User: How does a small protein hold a site that mixes greasy helix faces with exposed strand edges, where both side chains and backbone need partners? The target is a tetrapod glycogen synthase, possibly just one domain: MPLVRSLSVTSLNGLPQWDGEDLPVEDLLLFEVSWEVTNKVGGICTVIQTKAKTTLDEWGENYFLLGPYFEHNVKTQVELCEPPNAAVKKAMDVIKANGYQVHFGRWLIEGSPYVVLFDIASAAWNLDRWKGEFWEASHIGIPYHDREANDALIFGSLTAWFLKEVLCLGLASSSLFLTARVHLGSSSPLGLR

The starting design is an 80-residue minibinder: MTLFSALLKFLKSLDSGNWRAKLEFIDEDEGRRVVVYIKRDAETGEYTVTVVDGDDVTEFLAKNKAEFKDALDFVRDTYL

Backbone model:
């Protein structure tokens, strides 16, 4: 059993490791995850768009948005390009080498932030394996007819795998900090509990 | 939730090196923000998991991988 203690918000002061203040800037990456990145289905898309420029001003080339790939959205909203970040490129290459489709570009909103977009439909061949893993981890079964839950599992699984690959590449530098911001809103598959 | 469960599988397998994670989960509909901070110390082999949920701050000190797995499962089941 781990040791558990309750702390006040004030006792978090002076713990710079939680925001990466003790690391070189080049080791700090921010990944912001939402089903609505390049895919407006609710209010989360607007929330992300209105804050993207401010976030980019803080994080620069180290800020990446993660979302689903839908061709009809991408052809009007995204300028596809090669990832300039080596860890991101290598993580994407691993995913592609395993038979999945993932795309990189700039979302054509204010600030033109980087986006990594996962093709959910082309990953459905592995859905049953991911369902088994999710049941083992959570004891939650996903009905075969629940398209939103299926999409959430695929998107969540591909996103987790991508973040894992980025983190694994950073471990070689022995100064690794993964920062992720995940939106769980009501219209998002990631909001399933 | 699907992303966190998949991330937990990976994080539970990371049993070497110094590393840290800050995972911020935002529920816009409920106006709720849960932040999970994770640190592994390579010198001791210990993990620290700190969960911030509003004014509620809970810290788990896990001396090994088994206790780390227990802490992450508790966080998933209690906060997420």
């Amino acid at each position: 059993m781990p040791l558990v203690r309750s702390l006040s918000v004030t006792s978090l002061n002076g713990l710079p490791q939680w925001d990466g203040e003790d690391l070189p800037v080049e080791d700090l990456l921010l990944f912001e995850v939402s089903w609505e990145v390049t895919n407006k289905v609710g209010g989360i898309c607007t929330v992300i768009q209105t804050k993207a420029k401010t976030t980019l001003d803080e994080w620069g080339e180290n800020y990446f948005l993660l979302g689903p790939y839908f061709e009809h959205n991408v052809k009007t909203q995204v300028e596809l390009c090669e990832p300039p970040n080596a860890a991101v490129k290598k993580a994407m290459d691993v995913i592609k080498a395993n038979g999945y489709q993932v795309h990189f570009g700039r979302w054509l909103i204010e600030g033109s932030p980087y986006v990594v977009l996962f093709d959910i439909a082309s990953a459905a061949w592995n859905l049953d394996r991911w369902k088994g893993e999710f049941w083992e981890a959570s004891h939650i079964g996903i009905p075969y007819h629940d398209r939103e839950a299926n999409d959430a599992l695929i998107f969540g699984s591909l996103t987790a795998w991508f973040l894992k690959e980025v983190l694994c590449l950073g471990l070689a530098s022995s100064s690794l900090f993964l920062t992720a911001r995940v939106h769980l809103g009501s219209s998002s598959p990631l909001g399933l509990r | 939730m699907t992303l966190f469960s998949a991330l937990l599988k990976f994080l539970k397998s990371l049993d070497s090196g110094n590393w840290r994670a800050k995972l911020e989960f935002i529920d816009e509909d409920e106006g709720r923000r849960v932040v999970v901070y994770i640190k592994r110390d390579a010198e001791t082999g210990e993990y620290t998991v700190t969960v911030v949920d509003g004014d509620d701050v809970t810290e788990f000190l896990a001396k090994n991988k088994a206790e780390f797995k227990d802490a992450l499962d508790f966080v998933r089941d209690t906060y997420l």

Model: It lays its first helix against target helices and pairs its strands with the target's through backbone hydrogen bonds. Every structure and outcome here is computed, not measured.

User: The first mutant is S5N+F10M, in that binder helix. Ser5 touches the target's Phe134, and Phe10 its Lys164. Is binding predicted to rise, fall or hold?

Model: It rises, making this the best design so far. Asn5 keeps Phe134, while Met10 touches both Ala160 and Lys164. Flexible methionine may fit that helix face better, though either change could be responsible.

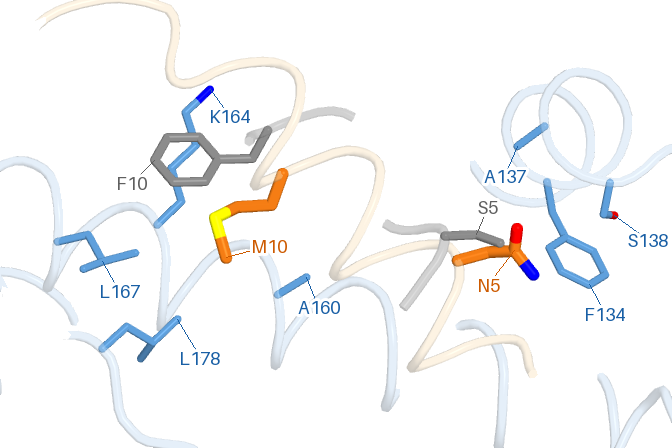
S5N+F10M near the target's Phe134, Ala160 and Lys164, with old side chains gray, new ones orange and target residues blue. Throughout, dashed lines are the polar contacts of just the one model drawn; the text counts only contacts that most of the models share.

User: Next is L23Y+K63R+D70N. The binder's Leu23 grazes the target's Leu178 and Ala180, Asp70 grazes Met1, and Lys63 has no lasting partner. Which way does predicted binding move?

Model: Downward, so the mutant is dropped. Tyr23 rests more fully on Leu178 and Ala180, Arg63 brushes Met1, and Asn70 loses it. These contacts don't explain the decline.

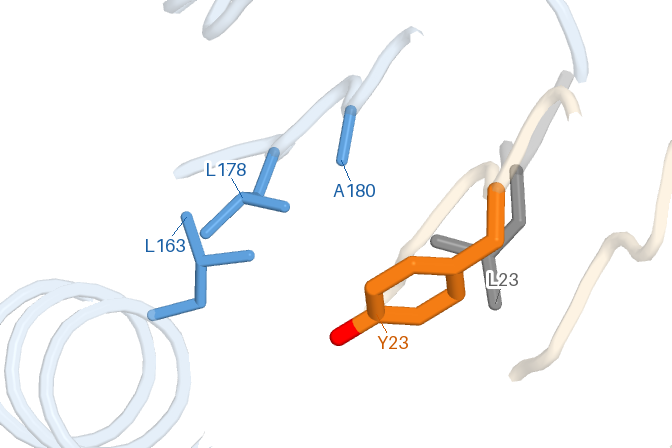
L23Y beside the target's Leu163, Leu178 and Ala180.

User: Does T2I+A6L+T50V sacrifice predicted strength? The binder's Thr2 touches the target's Phe134, Ala152 and Leu153, Ala6 skims Gly156, Ser157 and Ala160, and strand residue Thr50 meets Trp18.

Model: No, it improves, and these changes carry forward. Ile2 adds Ala149, Leu6 covers Phe134, Leu153 and Gly156, and Val50 adds Leu12. Together they probably bury more hydrophobic surface.

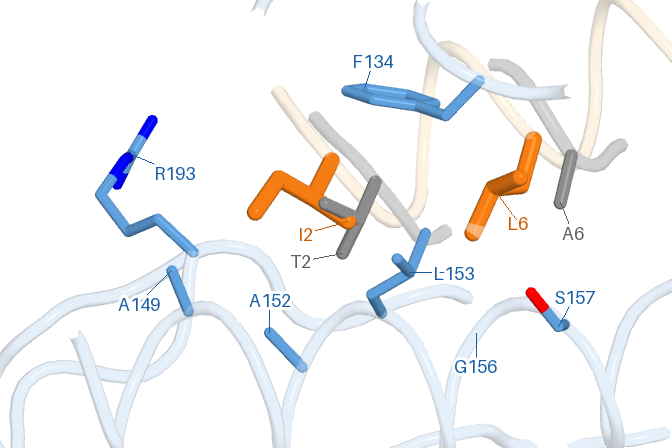
T2I+A6L by the target's Phe134, Ala149, Leu153 and Gly156.

User: Would L3M+N18D likely compromise the hold? The binder's Leu3 sits on the target's Gly156, Thr159 and Val182, and loop residue Asn18 brushes Ser174 through Leu176.

Model: Unlikely; the predicted hold stays about the same, and neither is kept. Met3 trades Val182 for Phe155 and Leu190, apparently an even exchange, while Asp18 stays peripheral.

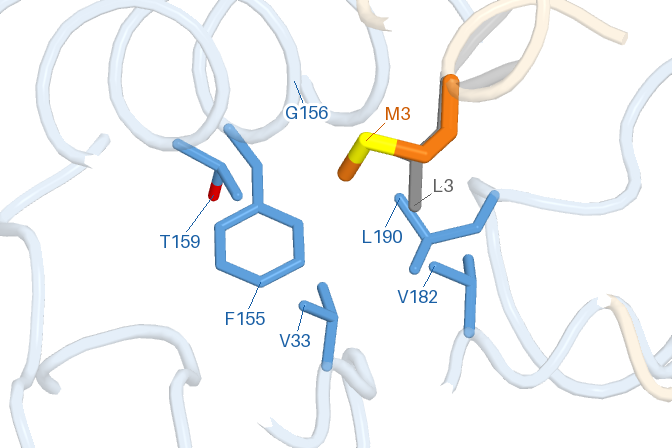
L3M among the target's Phe155, Gly156, Val182 and Leu190.

User: And N18D+A21I, where binder strand residue Ala21 only grazes the target's Leu178? Is binding raised, lowered or preserved?

Model: Preserved, by prediction, so the best design so far stands. Ile21 reaches the target's Leu167 without evident benefit.

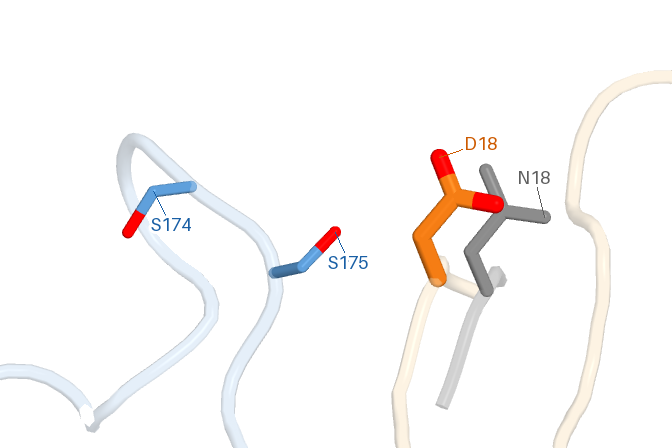
N18D near the target's Ser174 and Ser175.

User: Where does I2T+E59L+E67P take binding? The binder's Ile2 lies in the target's Phe134 patch, strand residue Glu59 forms a salt bridge with Arg5, and Glu67, in the second helix, touches Met1 and Pro2.

Model: Nowhere; the prediction stays about flat, and nothing is kept. Thr2 loses Ala149, while Leu59 and Pro67 hardly touch the target, so those contacts seem dispensable.

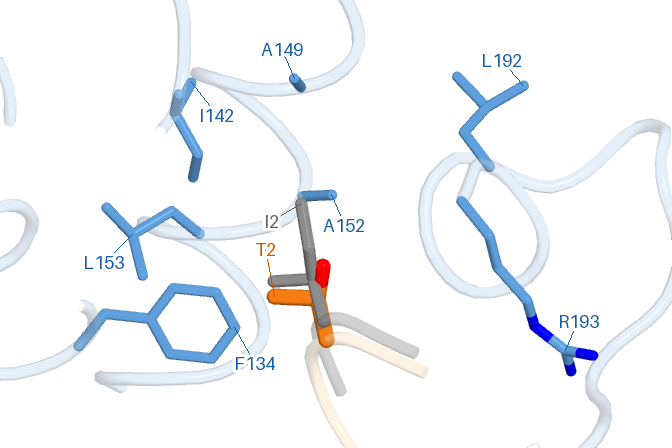
I2T near the target's Phe134, Ala149 and Leu153.

User: Does Y37L+E59W cost strength? The binder's Tyr37, on a strand, rests on the target's Trp18, and Glu59 pairs with Arg5.

Model: No, predicted strength is roughly preserved, and the design stays unchanged. Leu37 keeps Trp18 and Trp59 finds Leu15. Again the salt bridge looks optional.

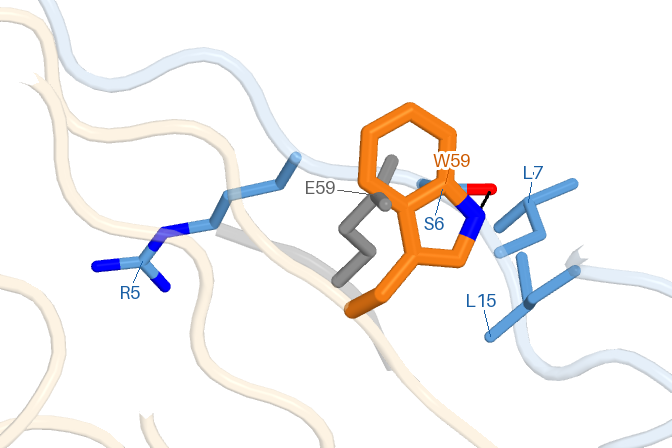
E59W near the target's Arg5, Leu7 and Leu15.

User: Would T48F+V52M+G54K loosen the hold? In the binder's third strand and following loop, Thr48 touches the target's Trp18, Val52 grazes Leu12, and Gly54 grazes Val9.

Model: Probably not; the modelled hold is similar, and these are set aside. Phe48 moves to Leu15, Met52 brushes Trp18, and Lys54 finds no partner. Contacts seem to shift without adding grip.

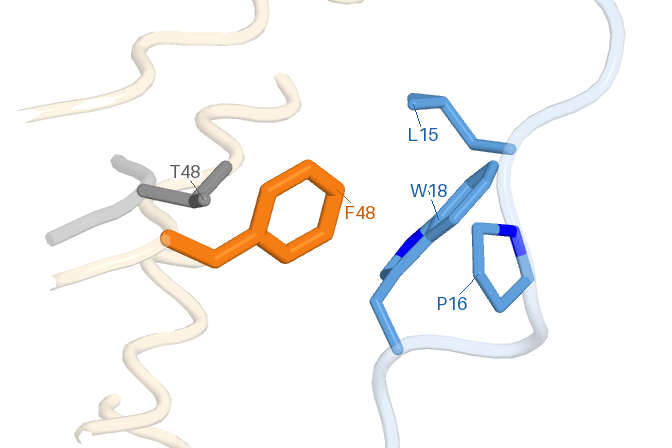
T48F beside the target's Leu15, Pro16 and Trp18.

User: Does L7N+L23Y+Y37V raise, lower or preserve binding? The binder's Leu7 touches the target's Ala160, Leu23 skims Leu178 and Ala180, and Tyr37 meets Trp18.

Model: It raises predicted binding and becomes the best design so far. Asn7 and Val37 keep those partners, while Tyr23 spans Leu163, Leu178 and Ala180. Bridging target helix and strand may help, but L23Y also appeared in a weaker mutant, so context seems to matter.

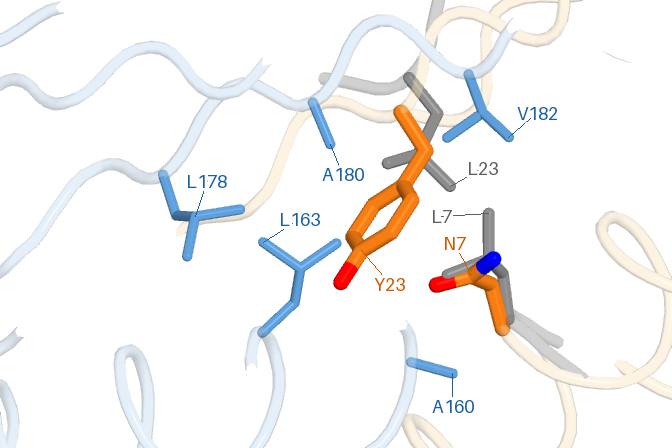
L7N+L23Y by the target's Ala160, Leu163, Leu178 and Ala180.

User: Which direction does binding go with L14Q+G17V+E59W? In the binder's loop, Leu14 lies against the target's Lys164 and Leu167 and Gly17 grazes Leu171; Glu59 still pairs with Arg5.

Model: Sharply downward in the prediction, so it is discarded. The binder shifts, Gln14 loses contact, Val17 still grazes Leu171, and Trp59 meets Val4 and Ser6. Since E59W was tolerated earlier, the loop changes are the likelier cause.

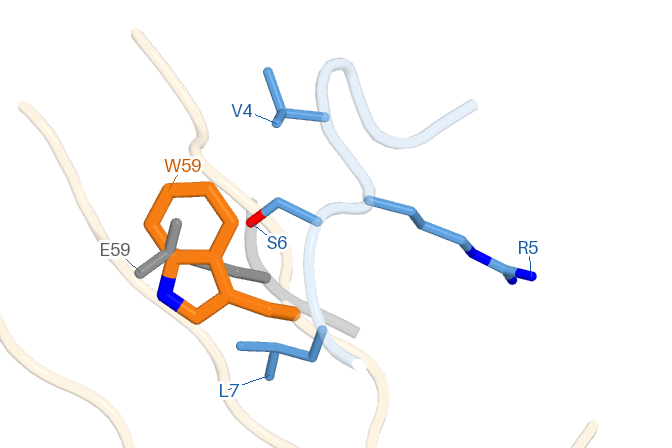
E59W along the target's Val4, Arg5, Ser6 and Leu7.

User: Does S16T+A21V+V37Y give up strength? The binder's Ser16 brushes the target's Leu171, Ala21 skims Leu167, Phe177 and Leu178, and Val37 touches Trp18.

Model: No, computed strength is about level, and nothing carries forward. Thr16 still brushes Leu171, Val21 settles on Leu167, and Tyr37 keeps Trp18, which seems to accept varied hydrophobic partners.

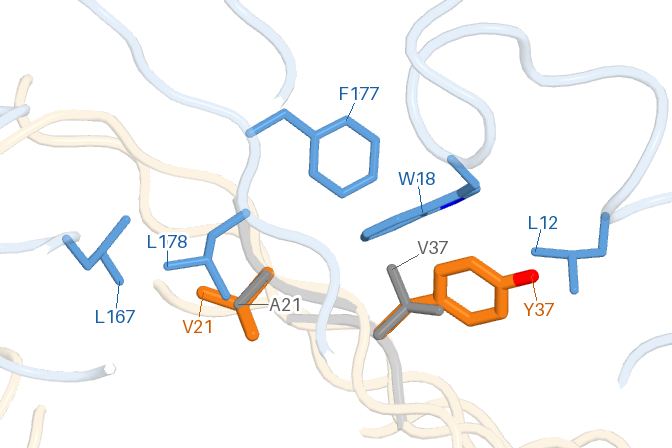
A21V+V37Y near the target's Trp18, Leu167 and Leu178.

User: Would F25L+E28F compromise the hold? Binder strand residue Phe25 covers the target's Val182 and Leu184, while loop residue Glu28 touches Ile44 and hydrogen-bonds to His183.

Model: Yes, severely by prediction, so it is dropped. Leu25 loses Leu184, and Phe28 lies on Gly43, Ile44 and Val47 without the His183 bond. Either loss might loosen this end of the strand.

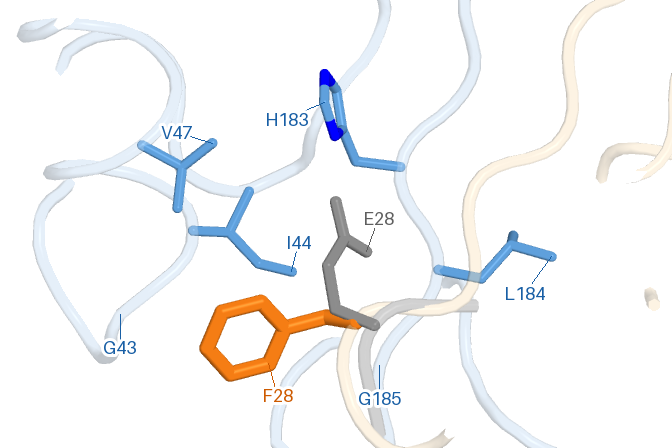
E28F near the target's Ile44, Val47 and His183.

User: Is binding raised, lowered or preserved by L3R+W19M+R20Y? The binder's Leu3 touches the target's Phe155, Gly156 and Val182, and Trp19 touches Leu167. Arg20 forms a salt bridge with Asp22 and backbone bonds with Leu176 and Leu178.

Model: Predicted binding falls steeply, and the mutant is dropped. No reliable placement emerges, so the new contacts are unknown. Burying a charge at position 3 is one plausible cost.

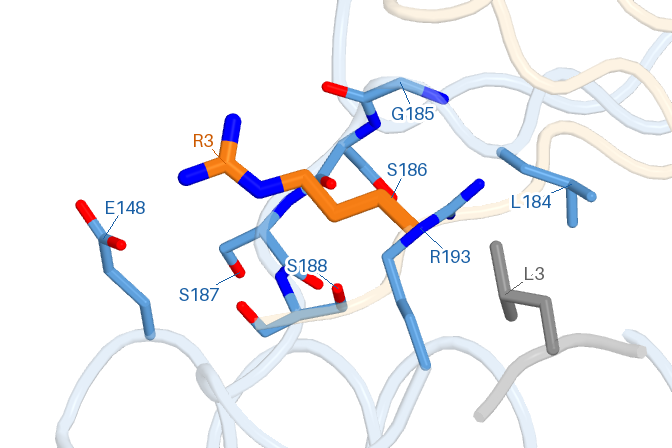
L3R laid onto the earlier design's pose, near the target's Glu148, Leu184 and Ser186.

User: Which way with L6D+N7L+Y23F? The binder's Leu6 covers the target's Phe134, Leu153 and Gly156, Asn7 touches Ala160, and Tyr23 spans Leu163, Leu178 and Ala180.

Model: Far downward in the model, so nothing is kept. Asp6 hydrogen-bonds to Ser157's backbone but leaves Phe134 and Leu153, Leu7 keeps Ala160, and Phe23 retains only Ala180. Earlier designs tolerated Leu7, so I suspect the carboxylate in a greasy patch, perhaps with the lost tyrosine contacts.

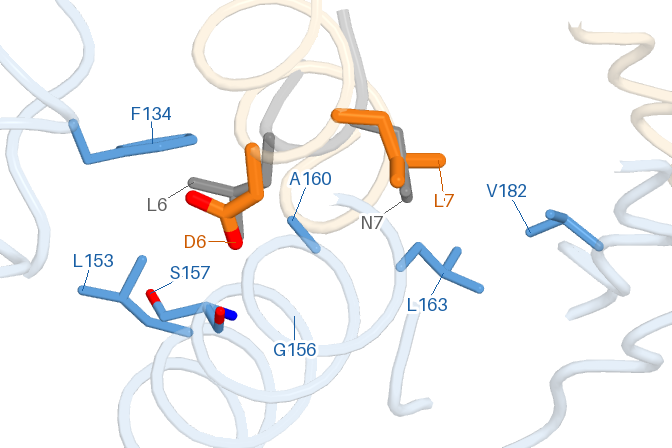
L6D+N7L by the target's Phe134, Leu153, Ser157 and Ala160.

User: Does N7D+F60L+E67I sacrifice strength? The binder's Asn7 meets the target's Ala160, strand residue Phe60 covers Pro2 and Val4, and Glu67 touches Met1 and Pro2.

Model: Yes, predicted strength drops greatly, and it is discarded. The binder cannot be placed with confidence. Position 67 tolerated proline, so the new charge or the lost ring seems likelier to blame.

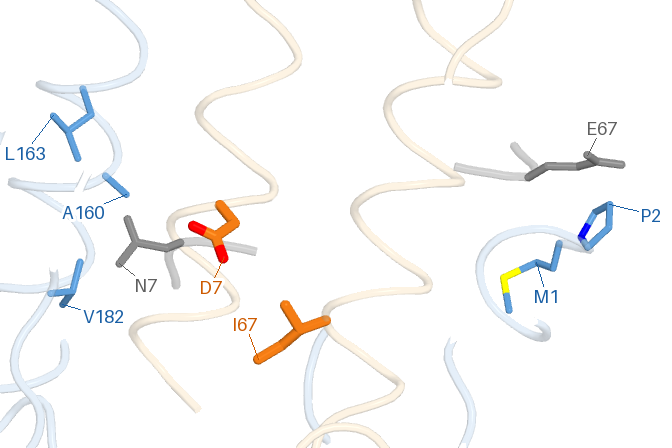
N7D+E67I with the target's Met1, Pro2 and Ala160.

User: Would I2D+E24K+R76K weaken the hold? The binder's Ile2 sits in the target's Phe134 patch, strand residue Glu24 forms a salt bridge with Arg181, and Arg76 bonds to Ala137's backbone.

Model: Yes, the expected hold is far weaker, so it is dropped. Lys76 keeps its bond, but Asp2 loses Ala149, Ala152 and Leu153, and Lys24 loses the bridge. Charge in the patch and repulsion from Arg181 could both contribute.

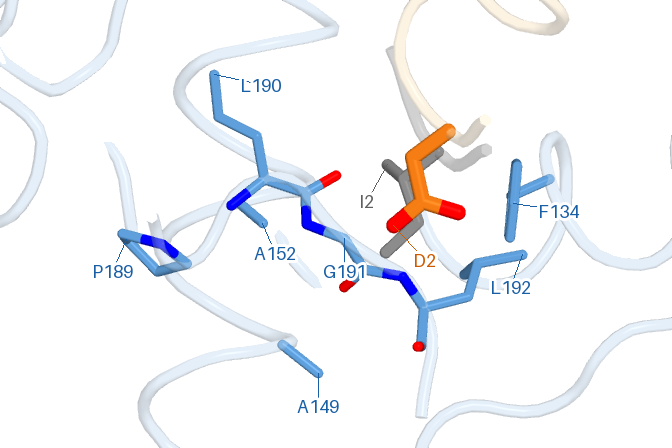
I2D near the target's Phe134, Ala149, Ala152 and Leu192.

User: Does M10Q+E24D+V57I raise, lower or preserve binding? The binder's Met10 touches the target's Ala160, Trp161 and Lys164, Glu24 pairs with Arg181, and strand residue Val57 meets Leu7, Val9 and Leu12.

Model: It greatly lowers predicted binding and is set aside. Ile57 keeps its partners, but polar Gln10 only grazes Lys164, and Asp24, perhaps too short, loses Arg181. Either could explain it.

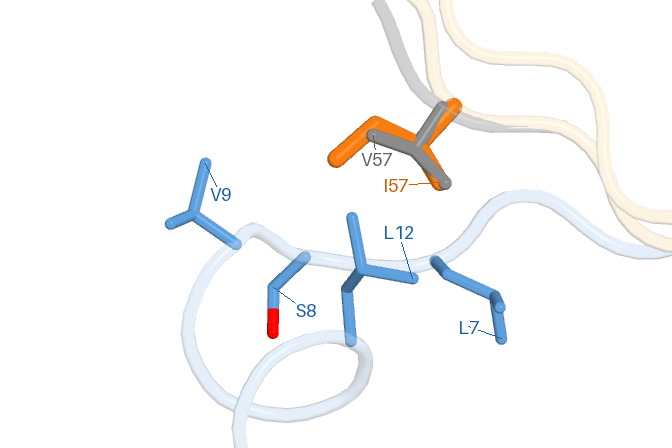
V57I against the target's Leu7, Val9 and Leu12.

User: Where does binding move with N7R+L14Q+L61E? The binder's Asn7 touches the target's Ala160, Leu14 touches Lys164 and Leu167, and Leu61 pairs with the target's Leu3.

Model: Steeply downward by prediction, so it is not kept. Glu61 still pairs with Leu3, but Arg7 leaves Ala160 and Gln14 moves to Leu171. Both mutants containing L14Q fare badly, hinting that this position needs hydrophobicity.

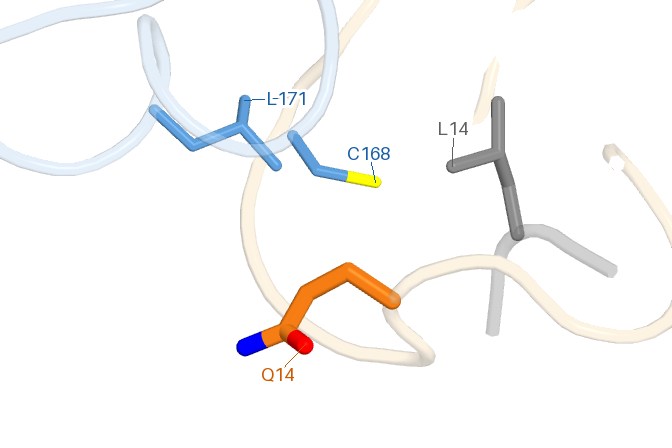
L14Q near the target's Cys168 and Leu171, with the old binder laid onto the new pose.

User: Which design is best overall?

Model: The one carrying T2I+S5N+A6L+L7N+F10M+L23Y+Y37V+T50V, confidently placed and predicted to bind far better than the start: MILFNLNLKMLKSLDSGNWRAKYEFIDEDEGRRVVVVIKRDAETGEYTVVVVDGDDVTEFLAKNKAEFKDALDFVRDTYL

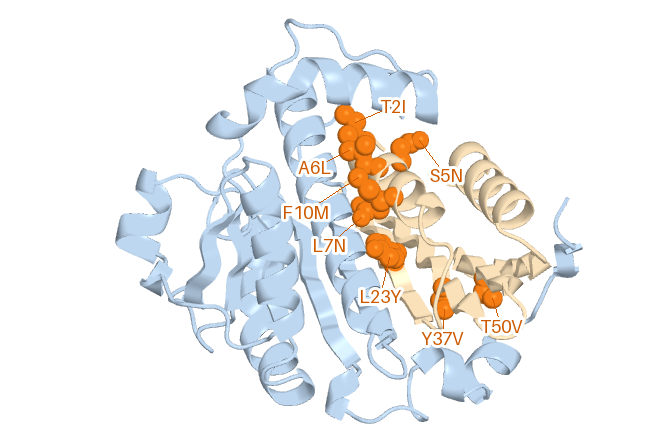
The final complex, with the target pale blue, the binder pale orange, and side chains that differ from the start as orange spheres.

User: What does this target want from a binder?

Model: The predictions favor hydrophobic side chains at binder positions 3, 6, 10 and 14, along the target's helical surface from Phe134 to Leu167, with isoleucine or threonine at 2 and an uncharged residue at 7. They favor backbone pairing with the target's Leu176 to Leu184 and Leu3 to Leu7. The binder's Arg20, Glu24 and Glu28 supply polar partners for the target's Asp22, Arg181 and His183, while its Tyr23, Phe25 and Phe60 cover nonpolar surface. Binder positions 18, 21, 37 and 59 look permissive.

The predictions disfavor charges at 2, 3, 6 and 7, glutamine at 10 or 14, and losing the Arg181 salt bridge. Since changes always came in groups, each single-position preference remains an inference.